The starting design is a 63-residue minibinder that lays two helices against a CHAP domain-containing protein from Pseudomonadota.

Target sequence: MLAVSLLACLTACGGGHPDVGTQTSLTCVPYARQISGIQLSGNAWAWWDEAAGRYPRSQTPQRGAVLVFKPYGAMTSGHLAVVTSVQDSRDIHVTQSNWVPYRIETNQPVIDVSPANDWTQVRVWYEPVNEMGATVYPTYGFILPH

Starting design: QEITQEQFDELSSQIMFNIEEAIEFSRGTKDRKKLKKLYERLGESLEEMSQLMKAYEELKKAA

Predicted complex (target, then binder):
Amino acid sequence: MLAVSLLACLTACGGGHPDVGTQTSLTCVPYARQISGIQLSGNAWAWWDEAAGRYPRSQTPQRGAVLVFKPYGAMTSGHLAVVTSVQDSRDIHVTQSNWVPYRIETNQPVIDVSPANDWTQVRVWYEPVNEMGATVYPTYGFILPH
Amino acid sequence: QEITQEQFDELSSQIMFNIEEAIEFSRGTKDRKKLKKLYERLGESLEEMSQLMKAYEELKKAA
């Protein structure tokens, strides 16, 4: 059976809205590209430098922007999350694939804990236990689609 | 069911990352219901890694 059946499972009986835990083999880069429309490639961490001269970069969240995570610990490729809403200067919701392996998650809280409020240090919701994760992840900032 | 080298790299990273995250959460709680969910997540991570390693063997044979 081909990977097509996994994609069909991703959307079939999951209801009308993407929810936390929708199963997928889609990894964070192709997902972020699909959702944001930003046409960058390579590993997640490489998007930051690749965006220079091609897409605006910002230390302030905006809906539709991509938050770029640095490599950290076992997360050696970094990660990408797409901003779905901004609650305040330190609090956003994101959609992302593969933060929990093989899952698309939506409306997941992410908070900025950087001293300068520059979105270089964040905590991310950990859905398996419905709590904000305690780990502080290093991040570059946001890439804007236009 | 072919995976790419890029997919393997990211999935293996995220599985290991989730193992580390679940362990860190388990250190911070005595709540048995949360610990049960964390142990279930860890079991899923081991199964995910096993399946990923099987797919990796197929990738290496194709290369």
């Amino acid at each position: 059976m081909l990977a097509v059946s996994l994609l069909a499972c991703l959307t079939a009986c999951g209801g009308g809205h993407p929810d936390v835990g929708t199963q997928t083999s889609l990894t964070c880069v192709p997902y972020a590209r699909q959702i944001s429309g930003i046409q960058l490639s390579g590993n997640a961490w490489a998007w930051w430098d690749e965006a220079a001269g091609r897409y605006p970069r910002s230390q302030t969240p905006q809906r539709g922007a991509v938050l770029v995570f640095k490599p950290y610990g076992a997360m050696t490729s970094g990660h990408l999350a797409v901003v779905t809403s901004v609650q305040d200067s330190r609090d956003i919701h994101v959609t992302q694939s593969n933060w929990v392996p093989y899952r698309i998650e939506t409306n997941q809280p992410v908070i900025d804990v950087s001293p300068a409020n520059d979105w270089t240090q964040v905590r991310v919701w950990y859905e398996p236990v419905n709590e904000m994760g305690a780990t502080v992840y290093p991040t570059y900032g946001f890439i804007l689609p236009h | 069911q072919e995976i790419t080298q890029e997919q393997f790299d990211e999935l293996s990273s995220q599985i290991m990352f989730n193992i580390e995250e679940a362990i860190e959460f388990s250190r911070g709680t005595k709540d048995r219901k949360k610990l049960k969910k964390l142990y279930e997540r860890l079991g899923e991570s081991l199964e995910e890694m096993s399946q990923l390693m099987k797919a990796y063997e197929e990738l290496k044979k194709a290369a």

All structures and binding outcomes described here are computed, and none has been measured.

Helix 1 supplies most of the interface. Near its beginning, binder E10 and S13 hydrogen-bond around target C28 and T76, respectively. Its middle crosses the target stretch from N98 to Y102, and its far end meets target Y126 and V129. Helix 2 adds contacts with target Y102, P128, V129 and E131. Each variant is built on the best design so far, called the template, and compared with it.

E10D+L11N+E48M alters both helices. In the template, E10 rests on target T27 and C28 and hydrogen-bonds to N98 and the C28 backbone. Binder L11 lies against target T27 and Y102, and binder E48 also meets that tyrosine. Carrying these replacements, the binder is probably weaker than the template. It has no reliable modelled placement, so the loss cannot be traced to any one replacement or contact.

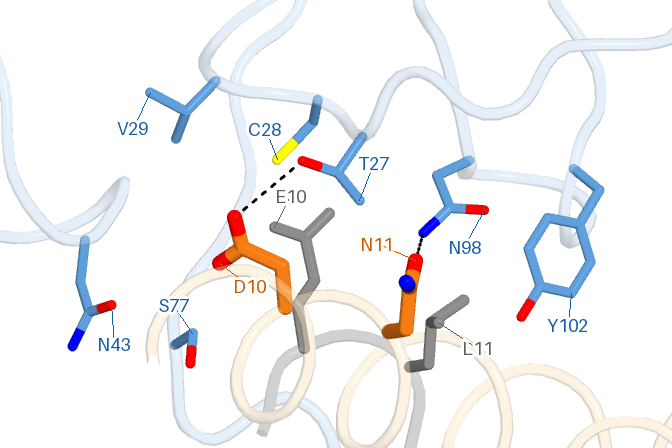
E10D and L11N beside target T27, C28, N98 and Y102, with old side chains in gray, new ones in orange and target residues in blue. Each close-up shows one of several predicted models, with close polar atoms joined by dashes; the text follows the consensus of the predictions, so the two can differ.

M16S shortens a helix 1 methionine that only grazes target A74. Binding-wise, the variant is predicted to be essentially unchanged. Serine brushes the same alanine, which suggests that the longer side chain contributes little here.

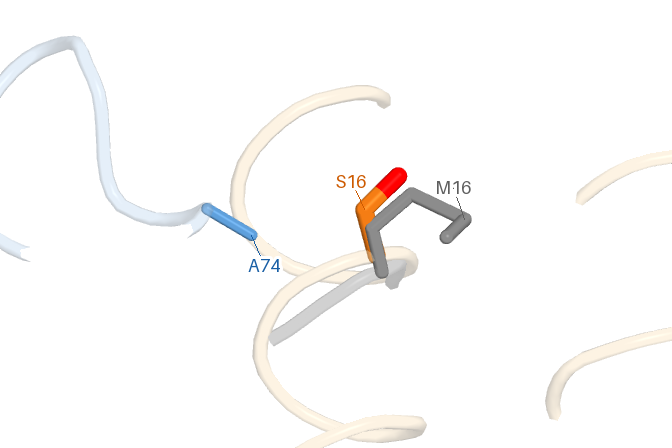
M16S next to target A74.

L11K puts a positive charge in place of the leucine lying against target T27 and Y102. Put simply, it is expected to make this binder stick less tightly. No dependable bound arrangement emerges. One possible reason is that lysine gives up water in this partly enclosed spot without finding an opposite charge.

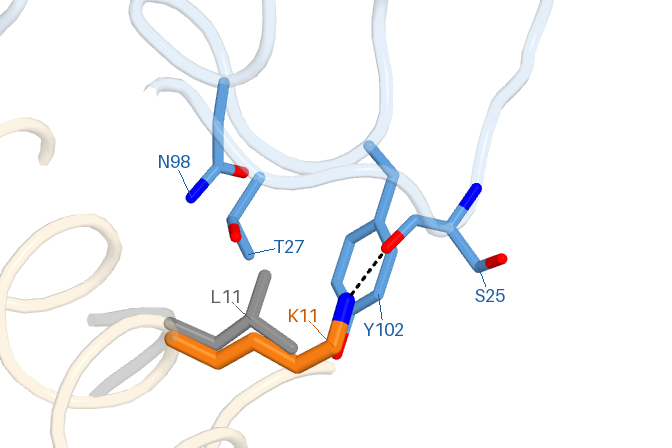
L11K among target T27, N98 and Y102.

E10D by itself trims one carbon from the glutamate that reaches target T27, C28 and N98. Carrying it, the binder is probably no different from the template. Aspartate loses the hydrogen bonds and only skims target T27, S77 and N98, while binder K34 settles against target E131. The glutamate's bonds may be worth less than they appear, perhaps because water can substitute for them.

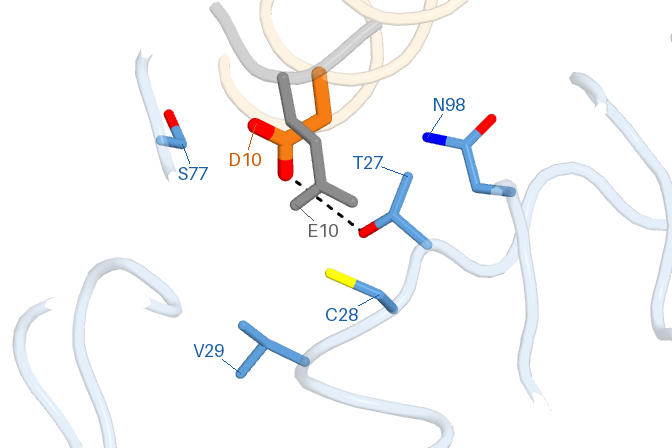
E10D near target T27, C28, S77 and N98.

L11N+F17L+F25Y spans helix 1. In the template, L11 touches target T27 and Y102, F17 sits against target W99 and Y137, and F25 covers target Y126, V129, E131 and G133. In predicted binding, the variant is about unchanged. N11 hydrogen-bonds to target N98, L17 meets target M75 and Y137, and Y25 keeps only target Y126 and V129. Binder Q14 gains a bond to the target W99 backbone, while binder N18 loses its bond to target Y126. The replacements could each be neutral, or their effects could cancel.

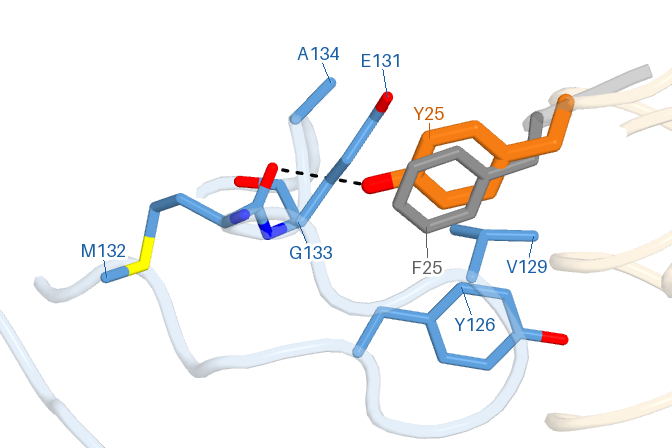
F25Y with target Y126, V129, E131 and G133.

N18I+E21L+F25Y combines the same ring replacement with two nonpolar side chains. Binder N18 ordinarily touches target P101 and hydrogen-bonds to Y126 and the W99 backbone. Binder E21 leans on target Y126 and bonds to T135 and Y137. Put simply, the combination makes this binder stick far less tightly in the prediction, which cannot place it with confidence. Branched isoleucine may fit poorly where asparagine meets the target backbone, but the effects of the three replacements cannot be separated.

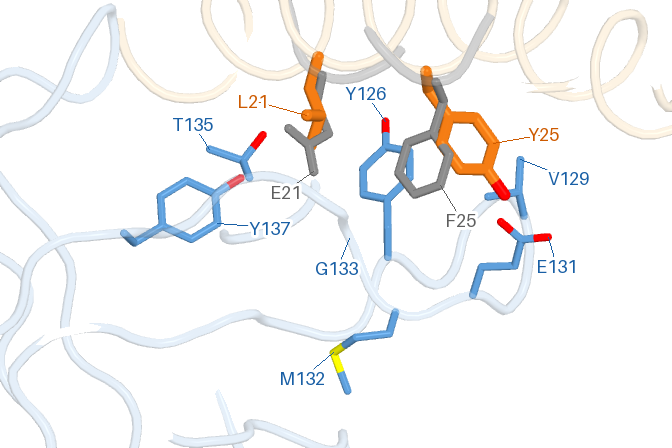
F25Y and E21L laid onto the template's pose, near target Y126, V129, T135 and Y137.

K37R exchanges one positive side chain for another on helix 2, where lysine only just reaches target P128 and V129. With arginine there, the binder probably holds about as well as the template. R37 bonds to the target P128 backbone and rests on V129, and binder K34 adds contact with target E131, but binder L11 leaves target T27. The new contacts seem to bring little net benefit, and the starting design remains the template.

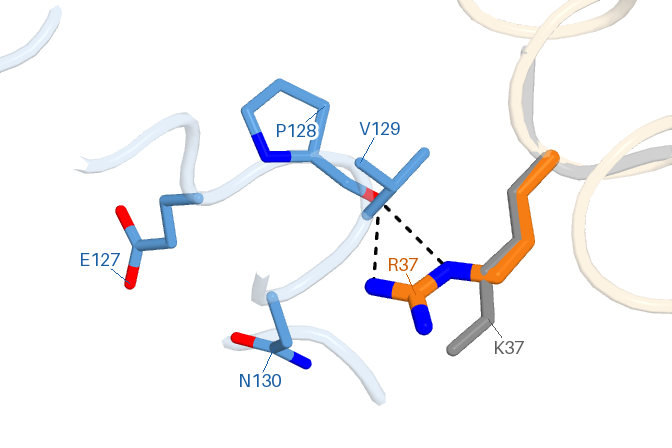
K37R beside target P128 and V129, with the earlier binder laid onto the new pose.

Q14M+F17L+K37R joins that replacement to two in the middle of helix 1. There, Q14 touches target N98 and bonds to its backbone, while F17 lies against target W99 and Y137. Binding-wise, the variant is predicted to be greatly improved, and it becomes the template. M14 nestles against target M75, N98 and W99, L17 meets target A74, M75 and Y137, and R37 merely grazes target P128. Flexible methionine and compact leucine plausibly fit the nonpolar surface around target M75 and W99 well together, although no variant isolates the share of either.

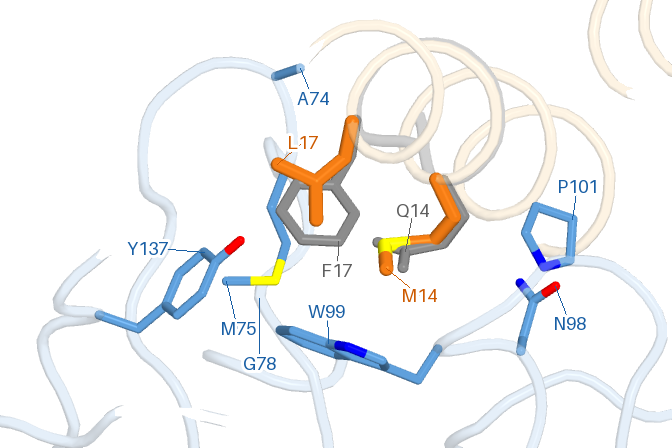
Q14M and F17L among target A74, M75, N98, W99 and Y137.

L17Y puts an aromatic ring, now with a hydroxyl, where leucine touches target A74, M75 and Y137. Put simply, it is expected to loosen the binder's grip. Tyrosine contacts target A74, W99 and Y137 and hydrogen-bonds to the last, but loses M75. Binder E10 also gains a bond to target T27. A close fit against the target's methionine may matter more than these added hydrogen bonds.

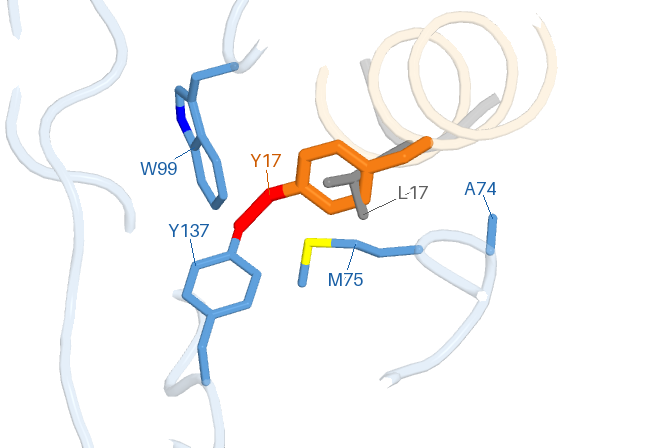
L17Y with target A74, M75, W99 and Y137.

E44F replaces a helix 2 glutamate that has no consistent contact with the target. Carrying E44F, the binder is probably much weaker than the template. Its position on the target becomes uncertain, and the contacts do not explain the loss. A bulky ring might crowd the nearby target H17, or the lost charge might matter to the binder's own helix.

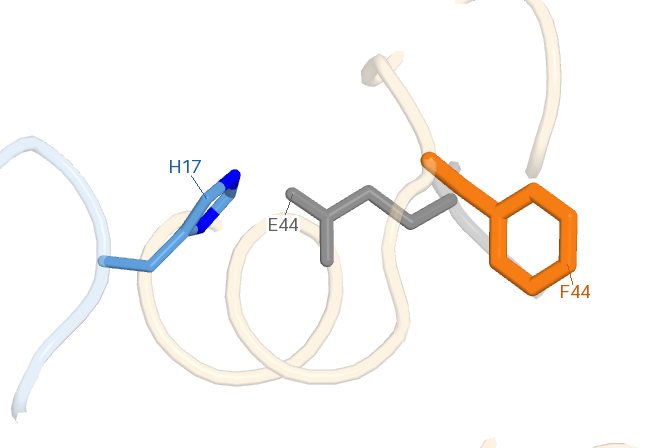
E44F laid onto the template's pose, near target H17.

L11N, now alone, puts a small neutral amide in place of the leucine touching target T27 and Y102. Binding-wise, the variant is predicted to be improved, and it is carried forward. Asparagine keeps the contact with target Y102 and adds a hydrogen bond to N98, although binder Q7 parts from target T27 and binder M14 from target N98. The site appears to suit an uncharged hydrogen-bonding group, which would account for asparagine and lysine faring so differently.

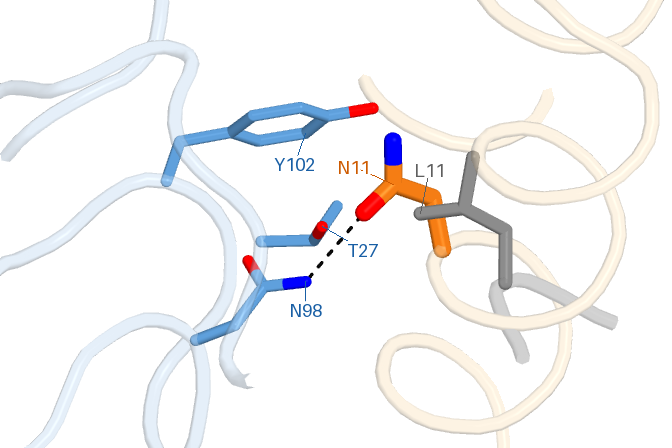
L11N among target T27, N98 and Y102.

D9T+N18S+E20V changes three helix 1 residues. D9 has no regular target partner, E20 skims target A74, and N18 touches target P101 while bonding to W99 and Y126. Put simply, the modelled binder sticks much as before, so the template stays. T9 brushes target S77, V20 makes no lasting contact, and S18 keeps target P101 but neither hydrogen bond. Binder S13 gains a bond to target T76, and binder E21 slips off target Y126. The asparagine's bonds seem dispensable, at least in this combination.

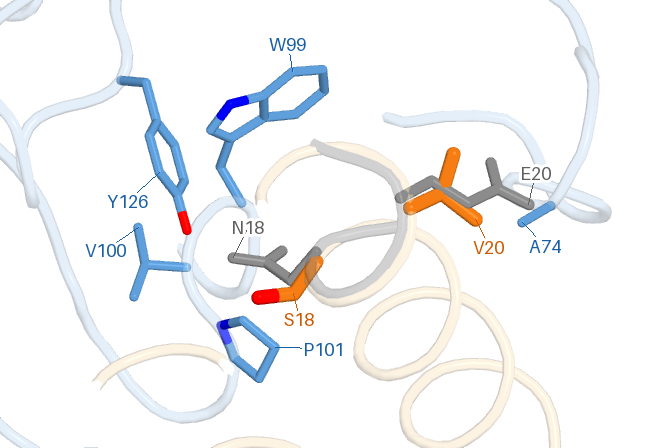
N18S and E20V near target A74, W99, P101 and Y126.

E20W brings a large ring to the position where glutamate makes glancing contact with target A74. Carrying it, the binder is probably no stronger or weaker than the template. Tryptophan touches that alanine just as lightly, so the position likely faces mostly solvent.

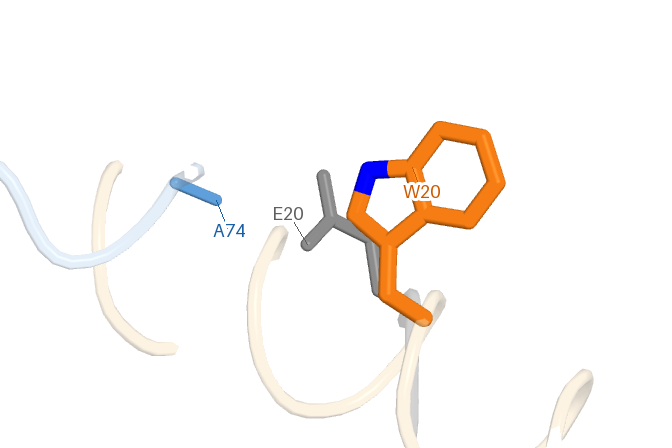
E20W next to target A74.

E21L by itself replaces the glutamate that rests on target Y126 and hydrogen-bonds to T135 and Y137. In computed binding, the variant is improved, and it becomes the template. Leucine stays against target Y126 and gives up both bonds, while binder L17 loses contact with target Y137. Contacts alone do not explain the gain. Burying a carboxylate may cost more than its bonds repay, whereas leucine covers an aromatic ring without that penalty.

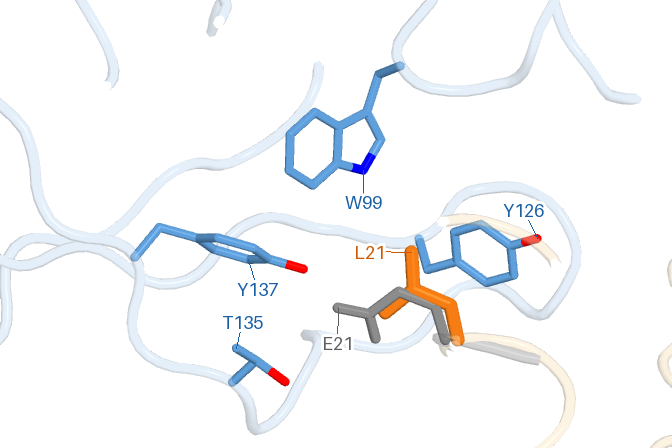
E21L among target W99, Y126, T135 and Y137.

L38Y enlarges a helix 2 leucine that sits on target V129. Put simply, the binder is expected to stick about as tightly as before, and the replacement is not kept. Tyrosine retains target V129 and hydrogen-bonds to E131, while binder I15, R37 and R41 gain contacts with target Y102, P128 and Y126, respectively. Binder E10, however, lets go of target C28 and N98, so the interface may simply be redistributing its contacts.

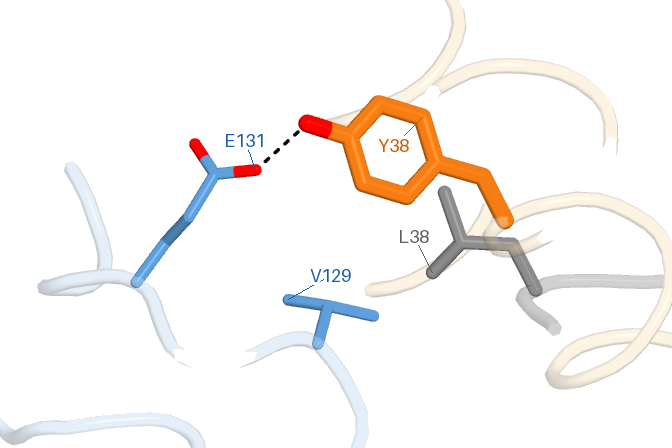
L38Y beside target V129 and E131.

F25Y alone adds a hydroxyl to the ring covering target Y126, V129, E131 and G133. Carrying it, the binder is probably weaker than the template. Tyrosine keeps the first three contacts and bonds to the target G133 backbone, while binder L17 loses touch with target W99. Accommodating the hydroxyl may shift helix 1, a cost that the accompanying replacements could have masked in L11N+F17L+F25Y.

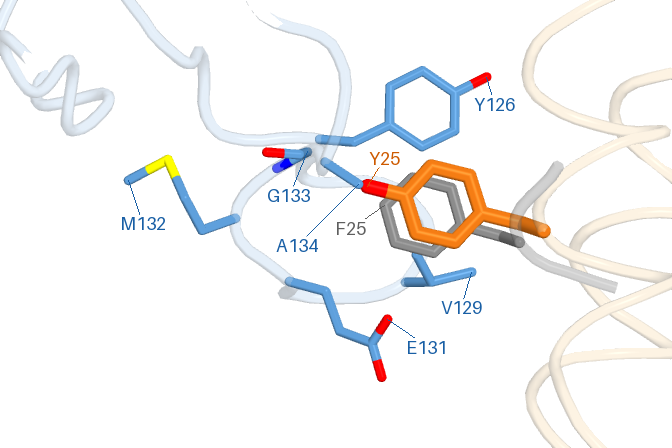
F25Y among target Y126, V129, E131 and G133.

The best design overall carries L11N+Q14M+F17L+E21L+K37R. It is predicted to bind far better than the starting design, and its interface is modelled with confidence.

Final design: QEITQEQFDENSSMIMLNIELAIEFSRGTKDRKKLKRLYERLGESLEEMSQLMKAYEELKKAA

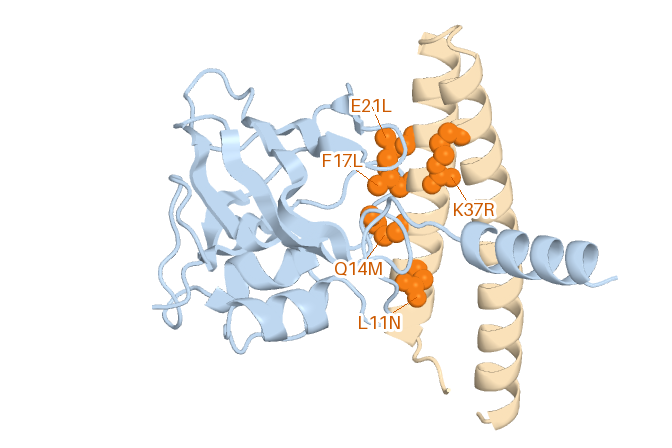
The final complex, with the target in pale blue, the binder in pale orange and side chains that differ from the start as orange spheres.

Against this target, the predictions favor a nonpolar stripe along helix 1: methionine at binder position 14 and leucine at 17 against target M75 and W99, leucine at 21 on target Y126, and phenylalanine at 25 across target Y126 and V129. The support for M14 and L17 comes mainly from their joint arrival with R37, which is neutral alone but forms a salt bridge with target D19 in the final model. Beside the stripe, binder position 11 does best with a neutral amide that reaches target N98.

Binder E10, S13 and N18 supply further hydrogen bonds, though shorter polar residues are tolerated at 10 and 18, and 13 is untested. Binder positions 16, 20 and 38 accept the replacements tried without clear benefit. The predictions argue against lysine at 11, tyrosine at 17 or 25, and especially phenylalanine at 44. Along the stripe, they favor a well-fitting nonpolar side chain over an extra hydrogen bond.